# Nanobody recognition of a helical surface on an LprI family protein

A surface that mixes hydrocarbon with charge poses a double problem: a binder must cover the nonpolar side chains while leaving the charged ones paired or solvated. The target here, a lysozyme inhibitor LprI family protein from an unclassified Pseudomonas, presents such a site, mostly helical, with methionines and leucines beside acidic residues. All structures and binding effects described are computed, and none is measured.

Target sequence: MDKASSTVAMSSCIQAETQLQDQRLNKVYKQLITKLESGPQKSLRDVQRQWIAYRDANCKFHVQASGGTMAQLEGGMCVLDMTRERAAELERVLSPGQ

Starting nanobody: EVQLVESGGGLVQPGGSLRLSCAASGGTISNSIMGWFRQAPGKEREFVAAIKVSRGSTAYADSVKGRFTISADNSKNTAYLQMNSLKPEDTAVYYCAKLLDDGDFDWGQGTLVTVSS

Computed backbone of the complex, before any changes:
């Protein structure tokens, strides 16, 4: 087993968790879209589009600012963290009386 | 080269808790990804948890989610692994690791955790 296998194990775990958080986010987004009136619904679509663009740009910056294998892991952890936080945020909008 | 020293291992009953520490010297951990790995006898080294110290972002292996918490204290240049609800399958030597720019790690010497009745 070479030394890169530990980095691969870490990266694989981050990617798997990100897929779960992405699914979580898409689920709550669809629930909110179905529940909201047309005005707030349009607002959520616009905000989510802007949020995706911001997440991708922000995490790309972190990758560019770093180098080597650390850059890949940093970018992956950035996407995971931001996606997890966004899913929780939208779940709070859905939960407390909506 | 950063030197990493683990501590806090020992014998504990199933359901018990332990807190592992990883003190770093010869360099700061503040801009690093720190990790915990473990190796049970006859098995390959397994990823446990990681933290990007500057952001506090964490990731966990499925086998430890909800039971283990990785953290770090920049002022003490130390990473931690809080292990709760320990199971016999958690028995292993636990290694602290600091990710290097080339994708390799600086490794600690390891600390033994034994979970047994």
């Amino acid at each position: 087993m070479d030394k890169a296998s530990s980095t691969v194990a870490m990266s694989s775990c981050i990617q798997a968790e990100t897929q779960l958080q992405d699914q979580r986010l898409n689920k709550v987004y669809k629930q909110l879209i179905t529940k909201l009136e047309s005005g707030p619904q349009k607002s959520l679509r616009d905000v989510q589009r802007q949020w995706i663009a911001y997440r991708d740009a922000n995490c790309k910056f972190h990758v560019q600012a770093s180098g080597g294998t650390m850059a890949q892991l940093e970018g992956g952890m950035c996407v995971l963290d931001m996606t997890r936080e966004r899913a929780a945020e939208l779940e709070r909008v859905l939960s407390p009386g909506q | 080269e950063v030197q990493l020293v683990e501590s806090g291992g020992g014998l504990v009953q199933p359901g018990g808790s332990l807190r592992l520490s990883c003190a770093a010297s010869g360099g700061t951990i503040s801009n690093s990804i720190m990790g915990w790995f473990r190796q049970a006898p006859g098995k390959e080294r397994e990823f446990v948890a990681a933290i990007k110290v500057s952001r506090g972002s964490t990731a966990y292996a499925d086998s430890v989610k909800g039971r283990f918490t990785i953290s770090a204290d920049n002022s003490k240049n130390t990473a931690y692994l809080q292990m709760n609800s320990l199971k016999p399958e958690d028995t292993a030597v636990y290694y602290c690791a600091k990710l290097l720019d080339d994708g390799d790690f600086d490794w600690g010497q390891g600390t033994l955790v034994t979970v047994s009745s």

Numbering is sequential along each chain and follows no antibody scheme. Initially, the binder's framework residues Phe37 and Phe47 pack on target Met10, and its Lys52, Arg55 and Lys65 form salt bridges with target Glu74, Asp81 and Glu17, respectively. Every mutation is in the binder, and each trial is compared with the working design, the best so far.

## 1. Positions 57, 58 and 105

With p.Ser57Thr, p.Thr58Val and p.Phe105Leu, predicted binding is stronger. In CDR2, Ser57 only packs on target Asp81, whereas Thr57 hydrogen-bonds to it and also packs on target Met77 and Leu80. Threonine's methyl and hydroxyl plausibly suit this boundary between nonpolar and acidic surface. Position 58 loses its backbone hydrogen bond to target Arg84, and in CDR3 Leu105 keeps target Thr7 and Met10 but gives up Ser6. Their separate contributions are unknown, and all three enter the working design.

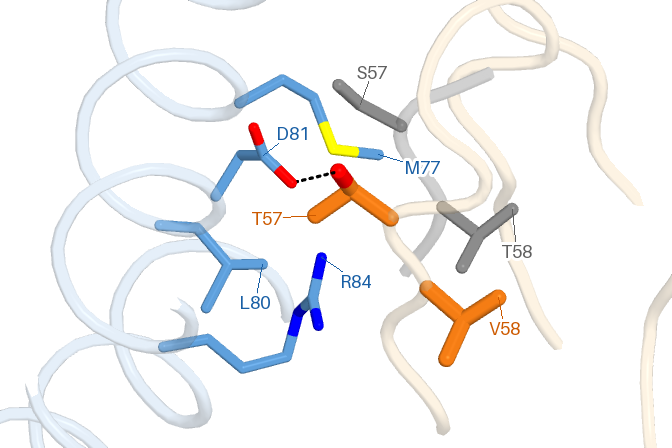
Mutations p.Ser57Thr and p.Thr58Val near target Met77, Leu80, Asp81 and Arg84, with old side chains gray, new ones orange and target residues blue. In every panel, a dashed line is a polar contact in that particular model; only those that persist from model to model count as bonds in the text.

## 2. Positions 53, 99 and 101

The combination of p.Val53Pro, p.Leu99Met and p.Asp101Ser is predicted to bind more weakly. Neither residue at position 53 holds a steady contact, and position 101 remains peripheral. Met99 adds target Met10 to leucine's partners, Met70 and Leu73, while binder Leu105 loses target Thr7. This exchange does not clearly explain the decline, and the set is dropped.

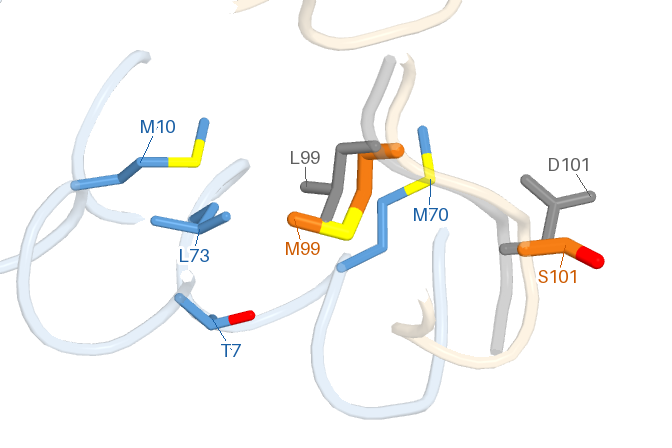
Mutations p.Leu99Met and p.Asp101Ser with target Thr7, Met10, Met70 and Leu73.

## 3. Positions 55, 57 and 102

After p.Arg55Ser, p.Thr57Glu and p.Asp102Ser, the modelled interface deteriorates sharply, and the binder cannot be placed reliably. In the working design, Arg55 pairs with target Asp81 and Glu85, and the backbone of Asp102 bonds to target Thr69. Removing the arginine while putting a carboxylate beside target Asp81 could turn attraction into repulsion, although no dependable structure confirms this.

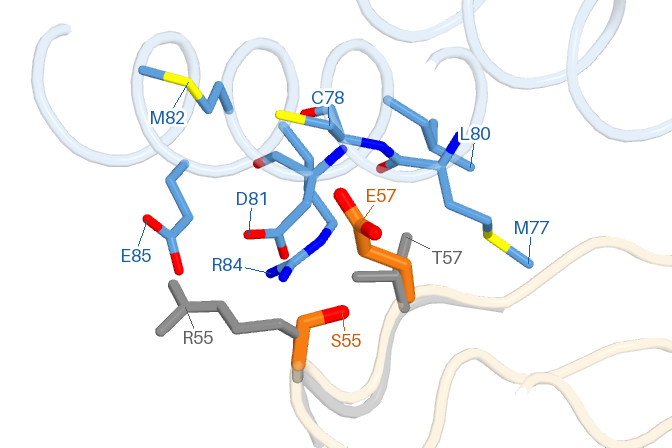
Mutations p.Thr57Glu and p.Arg55Ser, laid onto the earlier design's pose, near target Met77, Asp81, Arg84 and Glu85.

## 4. Positions 31, 33 and 57

Together, p.Asn31His, p.Ile33Ser and p.Thr57Leu are predicted to be very harmful, and the binding mode becomes uncertain. In CDR1, Asn31 only grazes target Glu74, but Ile33 covers target Leu73, Glu74 and Met77. Serine would supply little of that nonpolar cover, and leucine at 57 lacks a hydroxyl for target Asp81. Either loss could contribute.

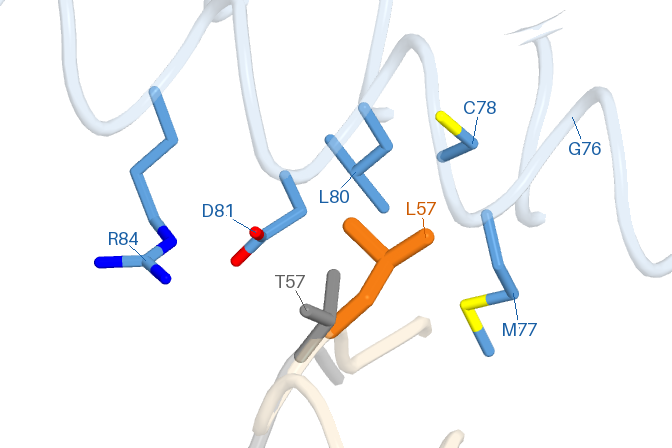
Mutation p.Thr57Leu, laid onto the earlier design's pose, near target Met77, Leu80 and Asp81.

## 5. Positions 55, 57 and 105

Predicted binding is much weaker with p.Arg55Gly, p.Thr57Ser and p.Leu105Phe. Glycine forfeits the salt bridges to target Asp81 and Glu85, and serine loses the hydrogen bond to Asp81 and the packing on Leu80. Phe105 regains target Ser6. Since two mutations undo part of trial 1, the arginine's share of the decline cannot be isolated.

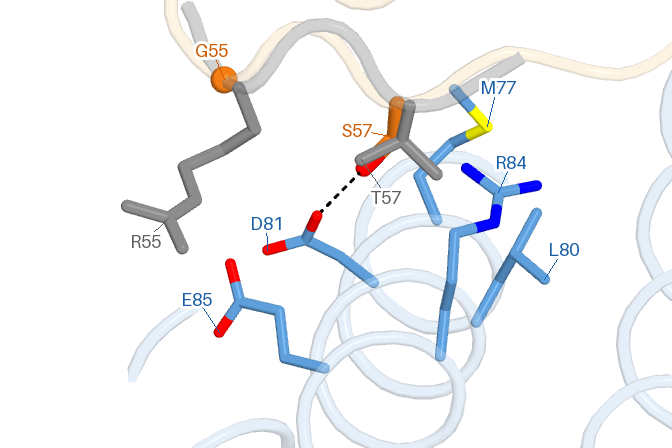
Mutations p.Thr57Ser and p.Arg55Gly with target Met77, Leu80, Asp81 and Glu85.

## 6. Position 101

Alone, p.Asp101Ser is predicted to be harmless, leaving binding about the same. Aspartate brushes target Thr69 and Met70, while the serine variant makes a backbone hydrogen bond to Thr69. The charge seems dispensable at this edge of the site, but with no clear gain the working design keeps Asp101.

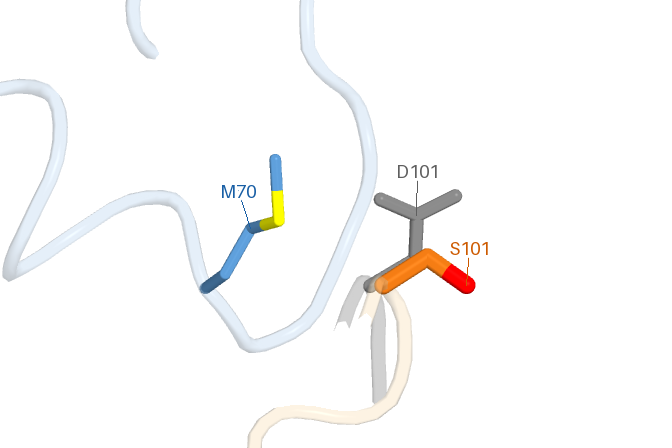
Mutation p.Asp101Ser beside target Met70.

## 7. Positions 51, 99 and 105

A variant carrying p.Ile51Pro, p.Leu99Phe and p.Leu105Ser is predicted to bind far more weakly, with no trustworthy placement on the target. The original leucines pack on target Met70 and Leu73 (from 99) and Thr7 and Met10 (from 105). A rigid ring and a small polar group may fit these surfaces poorly. Ile51 scarcely reaches target Met77, but proline could distort the binder's own backbone.

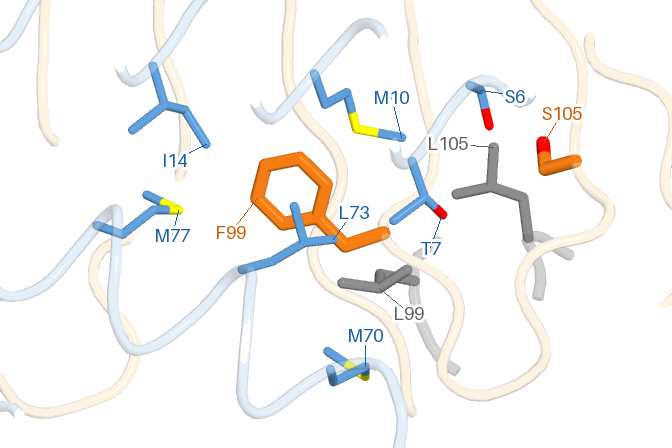
Mutations p.Leu99Phe and p.Leu105Ser with target Thr7, Met10, Met70 and Leu73.

## 8. Position 105

The single mutation p.Leu105Ile makes predicted binding much weaker. Leucine packs on target Thr7 and Met10, whereas its isomer only skims Lys3, Ser6 and Thr7. Hydrophobicity is evidently insufficient here, and branching next to the backbone probably gives the wrong shape.

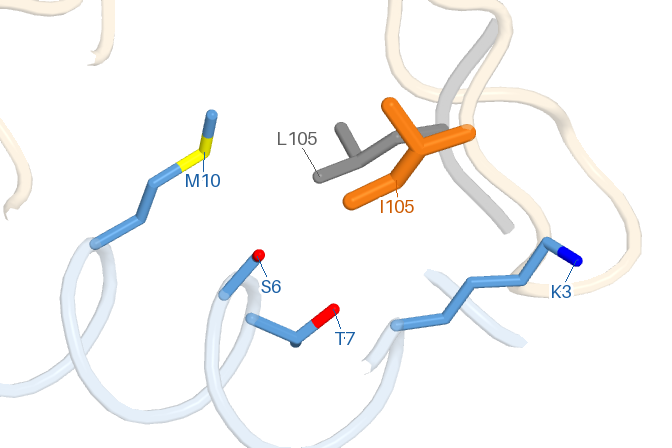
Mutation p.Leu105Ile with target Lys3, Ser6, Thr7 and Met10.

## 9. Position 99

By itself, p.Leu99Met is predicted to be harmful. Methionine retains leucine's contacts with target Met70 and Leu73. Elsewhere, binder Val58 gains a backbone bond to target Arg84, while Leu105 loses target Thr7, as in trial 2, and Arg55 stops packing on target Asp81. The cost may lie in these indirect shifts, making it dependent on the surrounding loop.

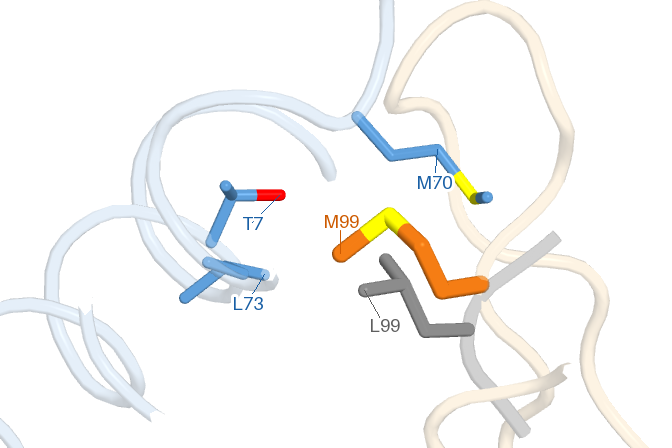
Mutation p.Leu99Met with target Thr7, Met70 and Leu73.

## 10. Position 100

With p.Leu100Tyr, the modelled interface deteriorates markedly. Both side chains make only glancing contact with target Met70, so local packing offers no explanation. The binder's Phe47, Leu105 and Trp107 lose target Ala9, Thr7 and Ser6, respectively, suggesting a wider shift in how it sits.

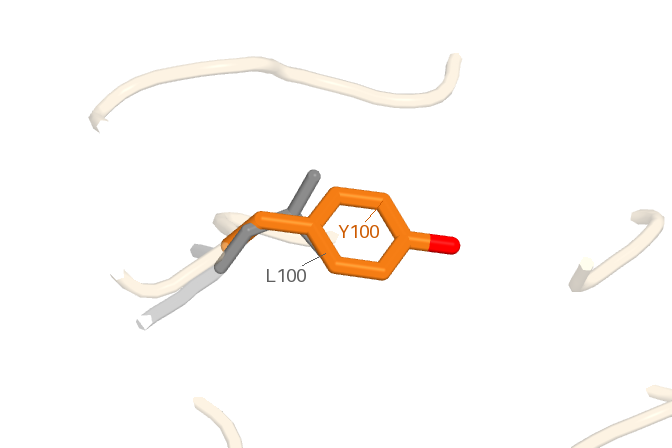
Mutation p.Leu100Tyr, with no target residue close enough to be drawn.

## 11. Position 103

Introducing p.Gly103Leu improves the modelled interface. Glycine lies loosely against target Thr7, Thr69 and Met70, whereas leucine packs on target Ala4 and forms a main-chain hydrogen bond with it. Binder Asp101 now packs on target Thr69 and the backbone of Asp102 bonds to target Thr7, although Asp104 loses target Lys3. Leucine may both add nonpolar contact and restrain CDR3 in a useful conformation. It joins the working design.

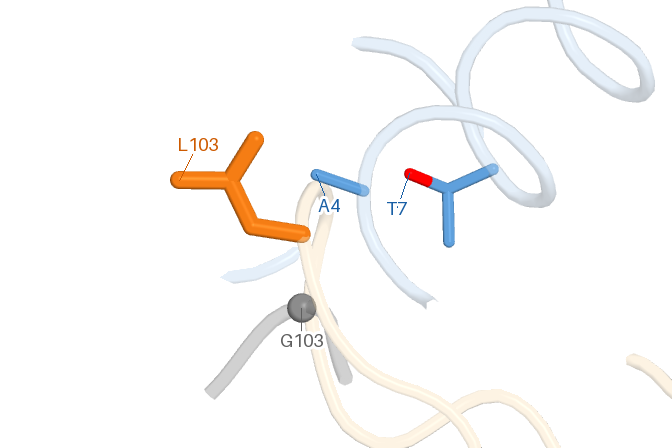
Mutation p.Gly103Leu, with the old binder laid onto the new pose, beside target Ala4 and Thr7.

## 12. Positions 50, 52 and 103

Combining p.Ala50Lys, p.Lys52Leu and p.Leu103Glu is predicted to be severely harmful and leaves the complex's geometry in doubt. Ala50 rests on target Met10, where a long charged side chain would probably be hard to accommodate. Leucine cannot replace Lys52's salt bridge to target Glu74, and glutamate puts charge where Leu103 packs on target Ala4. Any of these could be responsible.

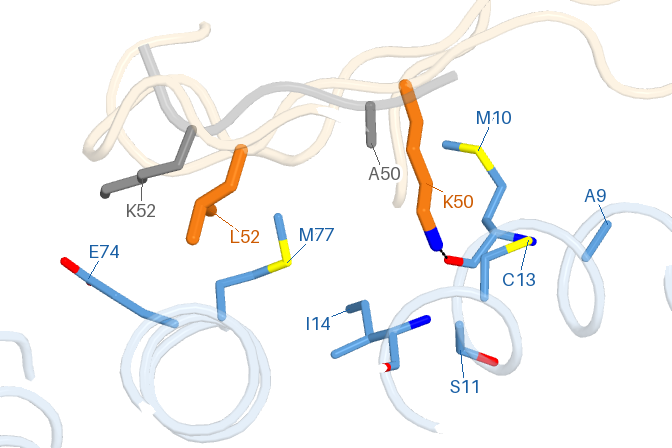
Mutations p.Ala50Lys and p.Lys52Leu with target Met10, Ile14, Glu74 and Met77.

## 13. Positions 55, 57 and 58

Under p.Arg55Pro, p.Thr57Tyr and p.Val58Thr, predicted binding is far weaker. Proline abandons the salt bridges to target Asp81 and Glu85. Tyr57 reaches target Cys78 but loses Leu80 and the hydrogen bond to Asp81. Thr58 adds a hydrogen bond to target Arg84, apparently too little to offset the changes around the acidic patch.

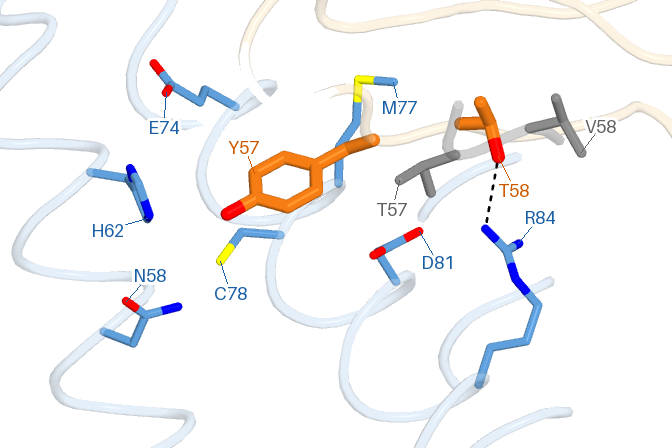
Mutations p.Thr57Tyr and p.Val58Thr with target Met77, Cys78, Asp81 and Arg84.

## 14. Positions 57, 100 and 101

The variant with p.Thr57Leu, p.Leu100Phe and p.Asp101Gly is predicted to bind more weakly. Leu57 trades target Leu80 for Cys78 and cannot hydrogen-bond to Asp81, which also loses its salt bridge with binder Arg55. Phe100 stays peripheral, Gly101 loosens contact with target Thr69, and Leu103 loses its main-chain bond to target Ala4. The decline could therefore arise in either loop.

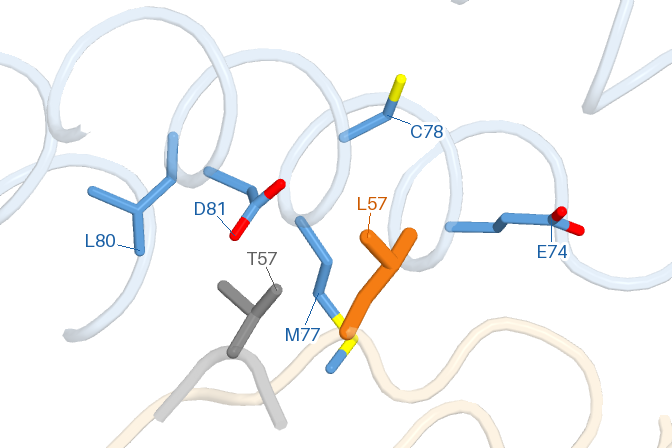
Mutation p.Thr57Leu with target Met77, Cys78, Leu80 and Asp81.

## 15. Position 99

After p.Leu99Arg, the modelled interface deteriorates greatly. Arginine keeps target Met70 and Leu73 and gains a salt bridge to Glu74, but gives up Thr7. The backbone bonds from binder Leu103 and Leu105 to target Ala4 and Lys3 also disappear. The new ion pair seems not to repay the disturbance of CDR3 or the cost of charge in nonpolar surroundings.

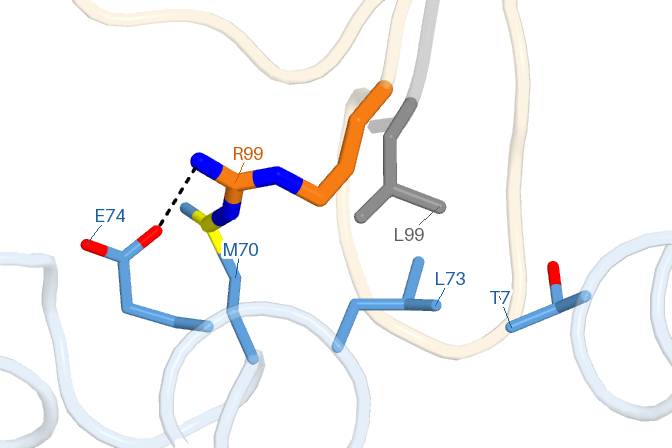
Mutation p.Leu99Arg with target Thr7, Met70, Leu73 and Glu74.

## 16. Positions 53, 99 and 101

Applied to the present working design, p.Val53Pro, p.Leu99Met and p.Asp101Ser make predicted binding stronger, and all are carried forward. Met99 keeps target Thr7 and Leu73 and exchanges Met70 for Met10. Pro53 has no lasting contact, Ser101 touches the target only lightly, and binder Asp104 replaces Asp102 in bonding to target Thr7. The same set is unfavorable in trial 2, where the background differs only in having Gly103. Leu103 thus changes the set's effect, perhaps by repositioning CDR3, though no single member can be credited.

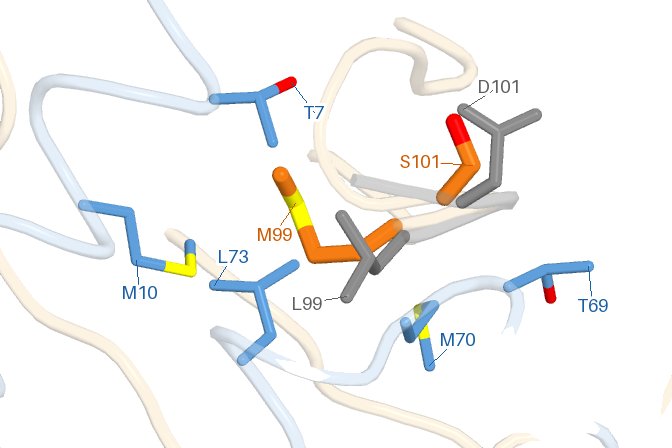
Mutations p.Leu99Met and p.Asp101Ser with target Thr7, Met10, Thr69, Met70 and Leu73.

## What the target asks of a binder

The best design is that of trial 16. It has a confidently modelled interface and is predicted to bind much more tightly than the starting nanobody.

Final nanobody: EVQLVESGGGLVQPGGSLRLSCAASGGTISNSIMGWFRQAPGKEREFVAAIKPSRGTVAYADSVKGRFTISADNSKNTAYLQMNSLKPEDTAVYYCAKMLSDLDLDWGQGTLVTVSS

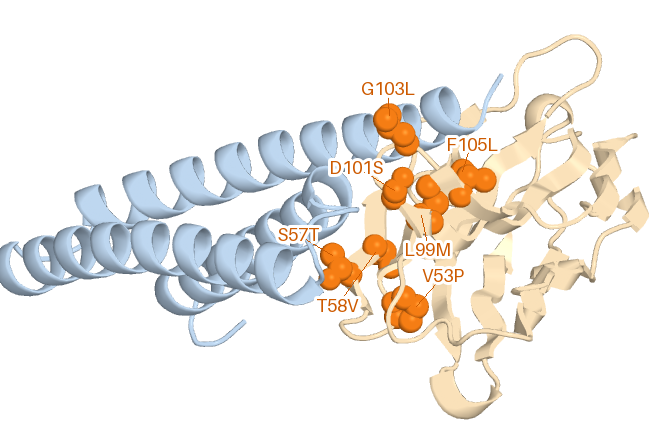
The final complex, with the target pale blue, the binder pale orange and side chains that differ from the start as orange spheres.

The predictions favor nonpolar cover for target Met10, Leu73 and Met77, supplied chiefly by binder Ile33, Phe37, Phe47, Ala50 and Met99. Around it, they favor positive side chains at binder positions 52, 55 and 65, facing target Glu74, Asp81 and Glu17, and threonine at 57 to combine packing with a hydrogen bond. Support for these choices comes from contacts and combined mutations.

In CDR3, single mutations favor leucine over glycine at 103, against target Ala4, and leucine over isoleucine at 105, which finally rests on target Lys3. Binder Asp102 bonds to the target backbone around Ala71 to Leu73, and Asp104 pairs with target Lys3. Position 99 suits a nonpolar, nonaromatic chain, with methionine favored only alongside Leu103, Pro53 and Ser101. The predictions argue against arginine at 99, tyrosine at 100 and combinations that strip target Asp81 of its polar partners.